Engineer: A tryptophan on one of the target's loops stands out at this site. The target is a DUF2147 domain-containing protein from Sphingomonas, possibly just one domain of it, and the binder is a nanobody.

Target sequence: MRVWSGIVAALGMAVALPASAFAPGVSPAGLWLSPHSNVAVRTAPCGARLCGWVVWASPAARADAKDGGVERLLGTELLENYAADGSGAWTGTVFVPDMGRRFASRIDLPNADTLRIRGCLWGGMLCRSQNWSRIAQVPHG

Starting nanobody: QVQLQESGGGLVQAGGSLRLSCAVSGIVSDNSIYYWYRQAPGKQRELVAIIVFDDDTGYADSAKGRFTISRDNTKNTVYLQMDNLKPEDTAVYYCNAERRGRNYWGQGTQVTVSS

Backbone model:
Amino acid sequence: MRVWSGIVAALGMAVALPASAFAPGVSPAGLWLSPHSNVAVRTAPCGARLCGWVVWASPAARADAKDGGVERLLGTELLENYAADGSGAWTGTVFVPDMGRRFASRIDLPNADTLRIRGCLWGGMLCRSQNWSRIAQVPHG
Amino acid sequence: QVQLQESGGGLVQAGGSLRLSCAVSGIVSDNSIYYWYRQAPGKQRELVAIIVFDDDTGYADSAKGRFTISRDNTKNTVYLQMDNLKPEDTAVYYCNAERRGRNYWGQGTQVTVSS
């Protein structure tokens, strides 16, 4: 387990989605699996913004979150208040539960099935990206 | 609870090298962020280097190519290897750990680079 990943997430109950929060076509809303397949996040409109919540996490990912001070991972908001930035990307805040720390963040979709999440610290002195994969249903476990 | 103790500072001629150590005591996870800062007399403290998850590192422009931050988890120690030292590197160097949004600081170690 490495990078700032090992990380976790939850979710989901019936959220009424506002119409037209996102343009038709390739949408950042959906269900996404982490690169290490240990966390799943549901993204959806939250007002005029995009947000993402943990809907599943492996036992190891839940343990890492507890080390970072997050006792209950499911339902935790990881992707906070992303706004379209006019370039086909969204900027907002990512919360990394195993560190207990928020980072300035940008997301985009290199293709319809990939959500790329970039987080940076200290004005870009340290930046990392992760590619999350679209999935059709929440993993069991 | 978490305590940091720097060592390895001293006087060195320009072009020389030093390795600073930061001994970390208390319970600190692999998910902590470690920093080296420095502060010259009359100047603001500046960030020099960052290490996250033992292998993700970042450096200030003034340190790139000359300084290397690393961590040895078996010894609970963070290092700053400083090569090709310049008089401008003269400062008190501080180790800082960040865990769960809290910051812990050492007392600093003096590095003096003579021309």

Numbering runs sequentially along each chain, not by an antibody scheme. How does the nanobody sit?

Analyst: Its Tyr35, Leu47 and Ile50 lie against that tryptophan, the target's Trp122. CDR1 and CDR2 cover the target's Met99, while CDR3 reaches the helix carrying Asp67. However believable they look, all the structures and binding effects here are computed, not measured.

Engineer: With that design as the parent sequence, what does S29G in CDR1 do?

Analyst: The prediction is about level, so the parent stays. Ser29 hydrogen-bonds to the target's Asp67, whereas glycine makes no lasting contact. That bond appears dispensable, perhaps because the binder's Arg99 and Arg100 also engage Asp67.

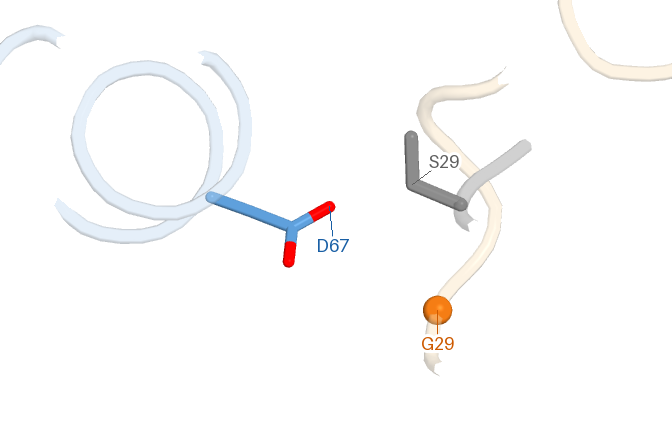
S29G near the target's Asp67, with the old side chain gray, the new residue orange and target residues blue. Each close-up shows one of several predicted models, with close polar atoms joined by dashes; a bond that most other predictions lack is treated as absent in the text.

Engineer: What about S29G with N31D, and D55L in CDR2?

Analyst: That mutant comes out behind in the prediction, with no reliable placement on the target. In the parent, Asn31 hydrogen-bonds to the backbone of the target's Asp98 and touches Met99, and Asp55 pairs with the target's Arg2. Leucine cannot make that salt bridge, and an aspartate may be repelled by Asp98. Either could contribute.

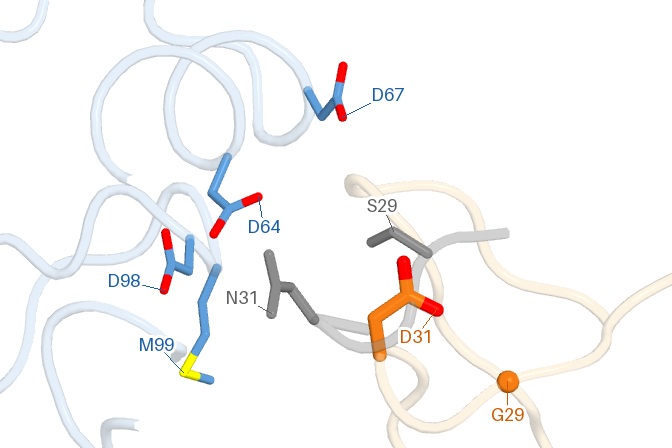
N31D and S29G, with the target's Asp64, Asp67, Asp98 and Met99.

Engineer: And S29Y and Y35K in CDR1, with G58E in CDR2?

Analyst: A large predicted loss, and the binding position becomes uncertain. Tyrosine replaces the small serine at the target's Asp67, lysine replaces the ring against Trp122, and glutamate replaces a glycine that grazes Met125 and Leu126. Charges may be unwelcome on this hydrophobic patch, but no mutation is isolated.

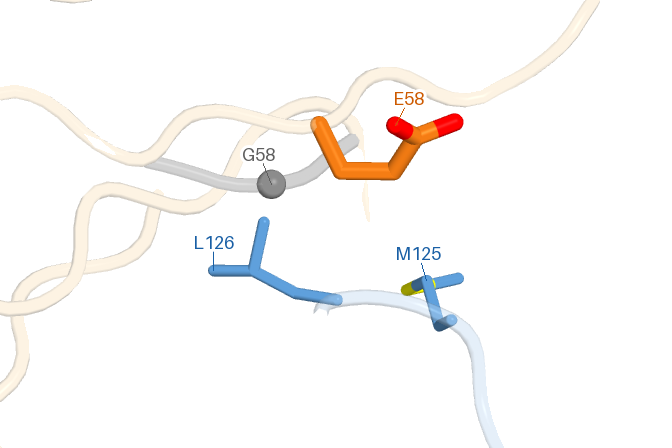
G58E beside the target's Met125 and Leu126.

Engineer: How does N31F fare with V52T and F53P in CDR2?

Analyst: It is far inferior by the score and finds no dependable pose. Phenylalanine cannot offer Asn31's side-chain hydrogen bond. Val52 rests on the target's Met99 and Leu126, and Phe53 on Trp4, Asp98 and Met99. Threonine adds polarity there, while proline removes the aromatic ring and constrains the loop, so several causes are plausible.

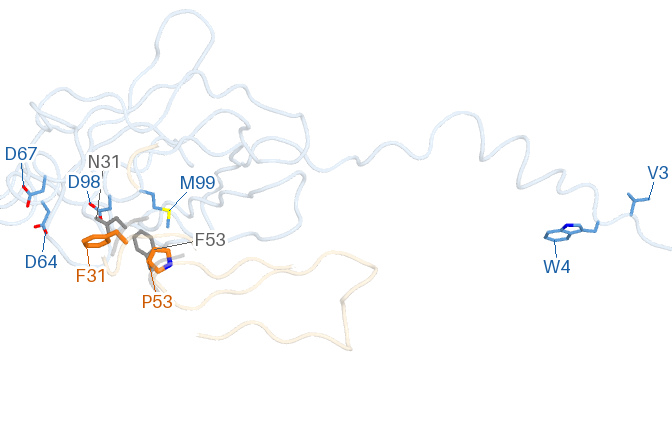
N31F and F53P, with target residues including Trp4, Asp98 and Met99.

Engineer: Take I33V in CDR1, F53S in CDR2 and G101E in CDR3.

Analyst: Together they are predicted to weaken binding greatly, leaving no trustworthy pose. Ile33 and Phe53 both cover the target's Met99, and both shrink. Glutamate also adds bulk and charge where Gly101 brushes the target's Gly100. Lost hydrophobic cover and crowding are both possible explanations.

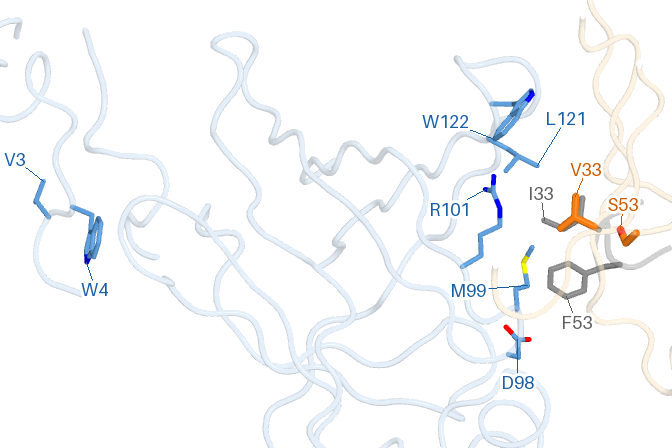
F53S and I33V, with target residues including Trp4, Met99 and Leu121.

Engineer: What about D54G and G58A in CDR2, plus G101S?

Analyst: This mutant comes out ahead in the prediction and becomes the parent sequence. Ala58 packs against the target's Leu126, which glycine only skimmed, and Ser101 hydrogen-bonds to the backbone of the target's Gly100. Position 54 has no stable contact either way. The binder's Ile33 gains Leu121, while Ile50 loses Met125, Val52 loses Met99, and Asp56 loses its packing against Arg128. Small side chains seem to fill small gaps, though the credit belongs to the set.

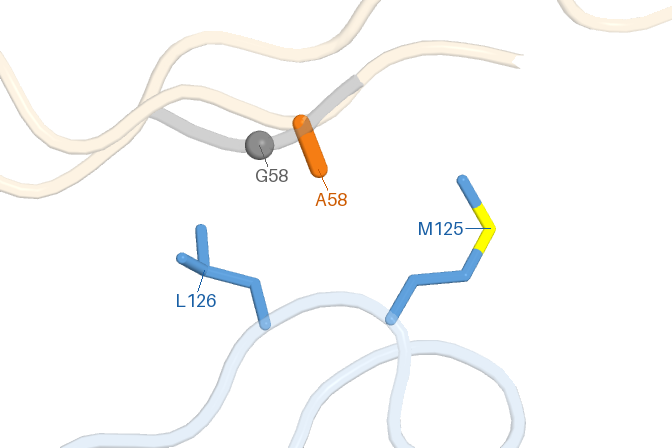
G58A next to the target's Met125 and Leu126.

Engineer: On that parent, what does N31F do alone?

Analyst: It is expected to be a weaker binder. Here Asn31 hydrogen-bonds to the target's Asp67 and the backbone of Asp98, whereas phenylalanine holds no consistent contact. The salt bridge from the binder's Arg99 to Asp67 goes too. This acidic spot seems to prefer a compact hydrogen-bond donor.

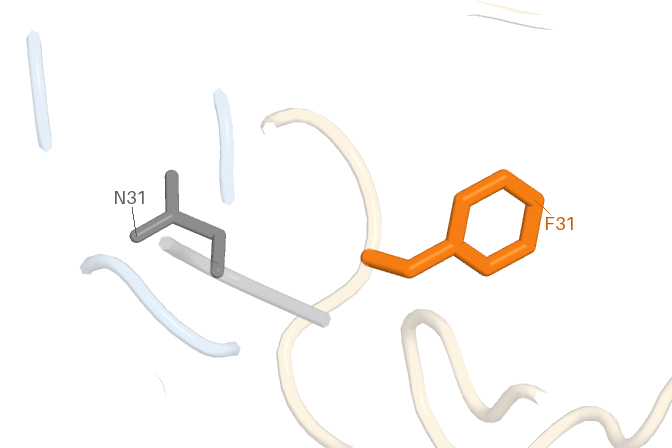
N31F, with the parent laid onto the mutant's pose and no target residue near enough to draw.

Engineer: And R100T in CDR3?

Analyst: The predicted loss is large, with no convincing pose. Arg100 hydrogen-bonds to the backbone of the target's Lys66 and Asp67 and lies over Gly68 and Gly69. Arginine's long reach and positive charge suit exposed carbonyls at a helix end, and threonine is probably too short to substitute.

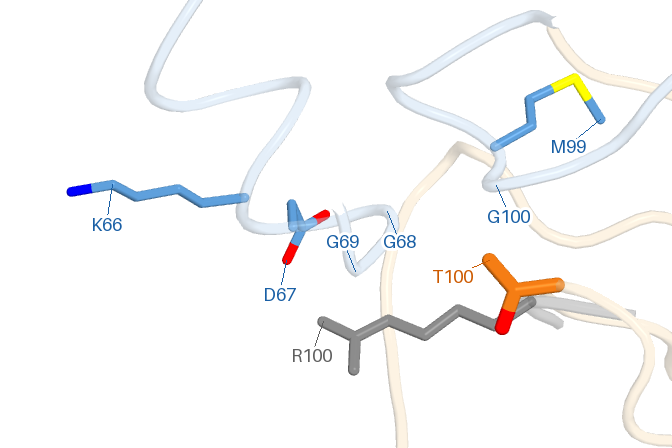
R100T laid onto the parent's pose, with target residues including Lys66, Asp67, Gly68 and Gly69.

Engineer: What happens with D30R in CDR1?

Analyst: It is inferior by the score. Asp30 only just reaches the target's Arg2, and the mutation brings another positive charge close to it. Repulsion is the likely cost, even though the binder's Arg100 gains a hydrogen bond to the backbone of the target's Gly68.

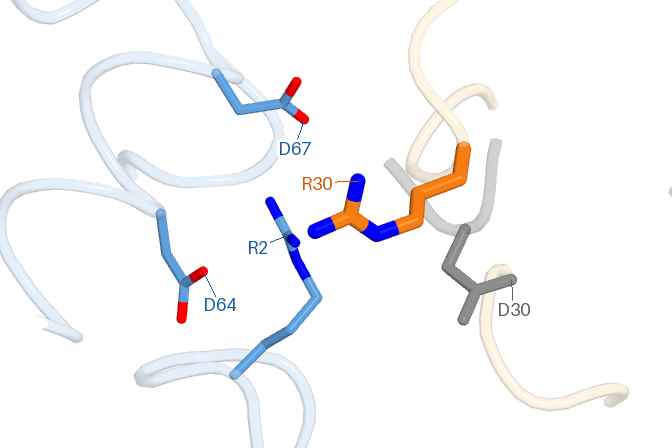
D30R with the target's Arg2, Asp64 and Asp67, the parent laid onto the mutant's pose.

Engineer: How about N103H in CDR3?

Analyst: A predicted gain, so it joins the parent sequence. Neither asparagine nor histidine keeps in touch with the target, and the contacts do not explain the result.

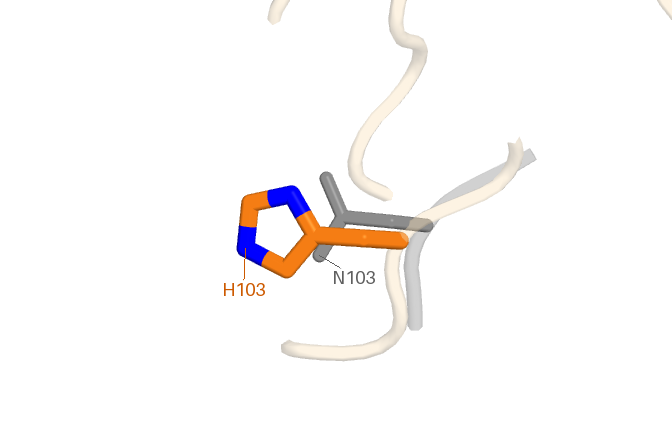
N103H, with no target residue near enough to draw.

Engineer: What of Y35F in CDR1, with F53I and D56Y in CDR2?

Analyst: That mutant falls far behind in the prediction, and its placement is unreliable. In this parent, Tyr35 just skirts the target's Arg101, Phe53 lies against Met99, Phe103 and Arg128, and Asp56 forms a salt bridge with Arg128. Losing both the ring and the negative charge around Arg128 could explain it, but the effects cannot be separated.

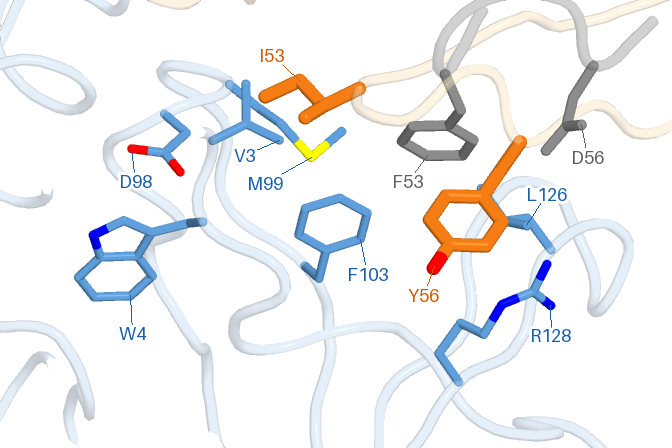
F53I and D56Y, with target residues including Met99, Phe103, Leu126 and Arg128.

Engineer: And N31F now that the parent carries His103?

Analyst: Again it is predicted to weaken binding. Asn31's hydrogen bond to the backbone of the target's Asp98 disappears, and phenylalanine finds no lasting partner. The binder's Ser32 picks up the target's Met99 while Phe53 lets go of it. The lost Asp98 bond is common to both backgrounds, which suggests it matters.

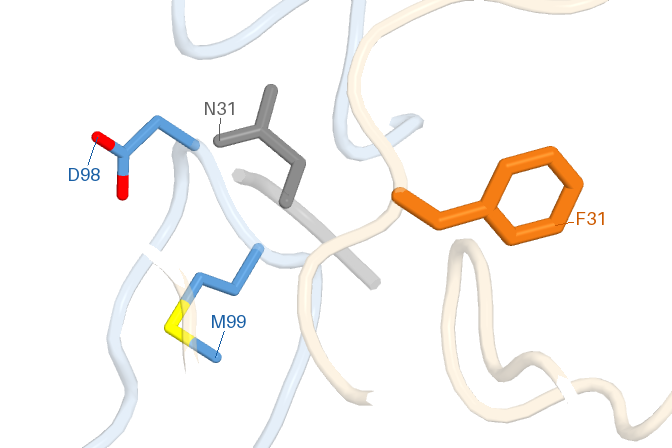
N31F near the target's Asp98 and Met99.

Engineer: What does V52T do by itself?

Analyst: It is expected to be a much weaker binder. Both valine and threonine sit against the target's Leu126, so the contacts alone do not account for the drop. Their shapes are similar, but threonine swaps a methyl for a hydroxyl, which may be costly to bury against leucine.

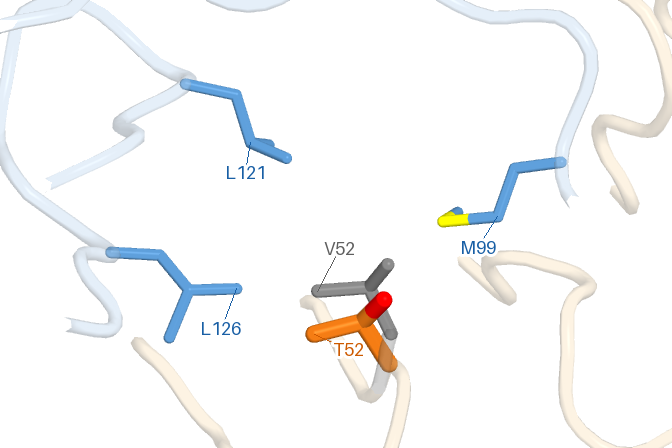
V52T among the target's Met99, Leu121 and Leu126.

Engineer: And S32I in CDR1?

Analyst: It is superior by the score and is carried into the parent sequence. Neither residue contacts the target steadily. Elsewhere, the binder's Ser29 regains its hydrogen bond to the target's Asp67, and Asp56 settles against Leu126. Isoleucine may act indirectly by shaping the loop.

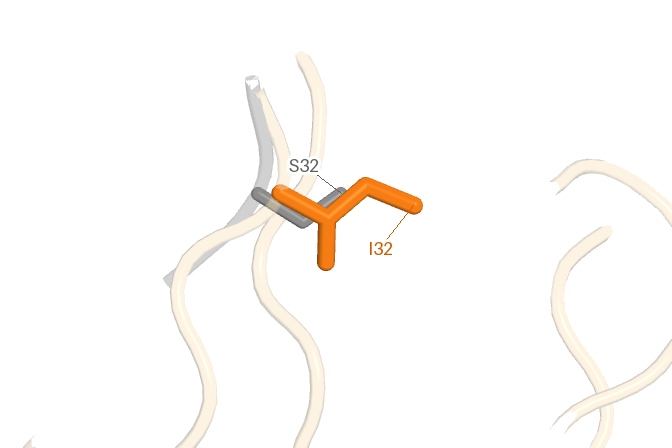
S32I, with no target residue near enough to draw.

Engineer: What about I32V and V52T, with R99H in CDR3?

Analyst: The prediction puts it far behind, without a credible pose. Ile32 has no regular target contact, Val52 rests on the target's Leu126, and Arg99 forms a salt bridge with Asp67, which a shorter, mostly neutral histidine is unlikely to keep. V52T already gives a large predicted loss alone, so the share of the other mutations is unclear.

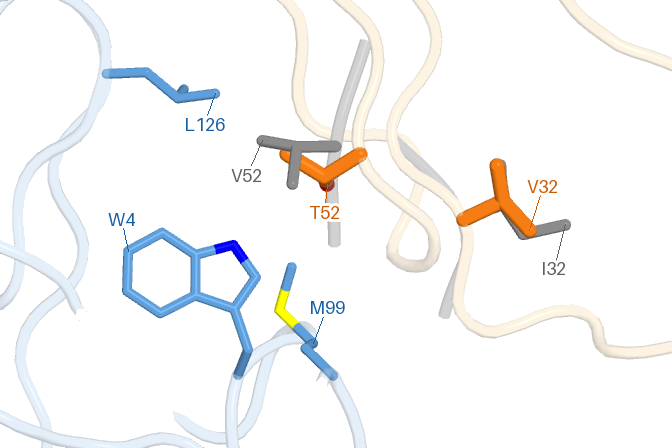
V52T and I32V, with the target's Trp4, Met99 and Leu126.

Engineer: Which design is best overall?

Analyst: The one carrying S32I, D54G, G58A, G101S and N103H. It comes out far ahead of the start in the prediction, with a confidently modelled interface.

Final nanobody: QVQLQESGGGLVQAGGSLRLSCAVSGIVSDNIIYYWYRQAPGKQRELVAIIVFGDDTAYADSAKGRFTISRDNTKNTVYLQMDNLKPEDTAVYYCNAERRSRHYWGQGTQVTVSS

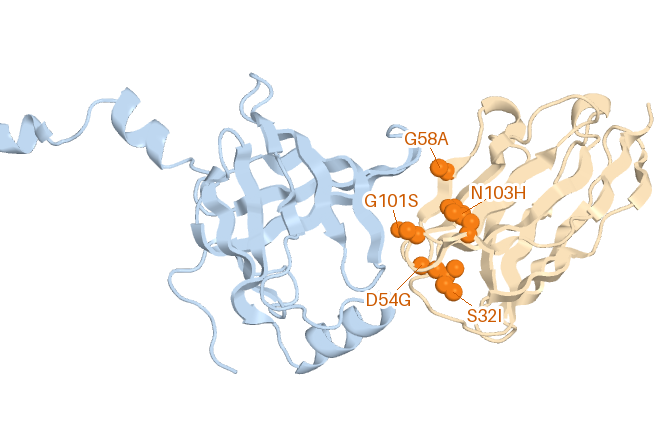
The final complex, target pale blue and binder pale orange, with side chains that differ from the start as orange spheres.

Engineer: So what does this target want from a binder?

Analyst: The predictions favor nonpolar side chains over its hydrophobic patch. The binder's Leu47, Ile50, Ala58 and Ala60 surround the target's Trp122, Val52 meets Leu126, and Ile33 and Phe53 cover Met99. Around that, they favor matched polar partners: binder Asn31 for the Asp98 backbone, Arg100 for the helix end, Arg99 for Asp67, Asp56 for Arg128, Glu98 for Arg101, and a small Ser101 for the Gly100 backbone. Single mutations support Asn31, Val52 and Arg100 most directly, while the others rest on contacts or combined mutants. Ile32 and His103 are favored despite having no steady contact.

The predictions argue against a hydroxyl at binder position 52, a short side chain at 100, an aromatic ring at 31, and a positive charge at 30 near the target's Arg2.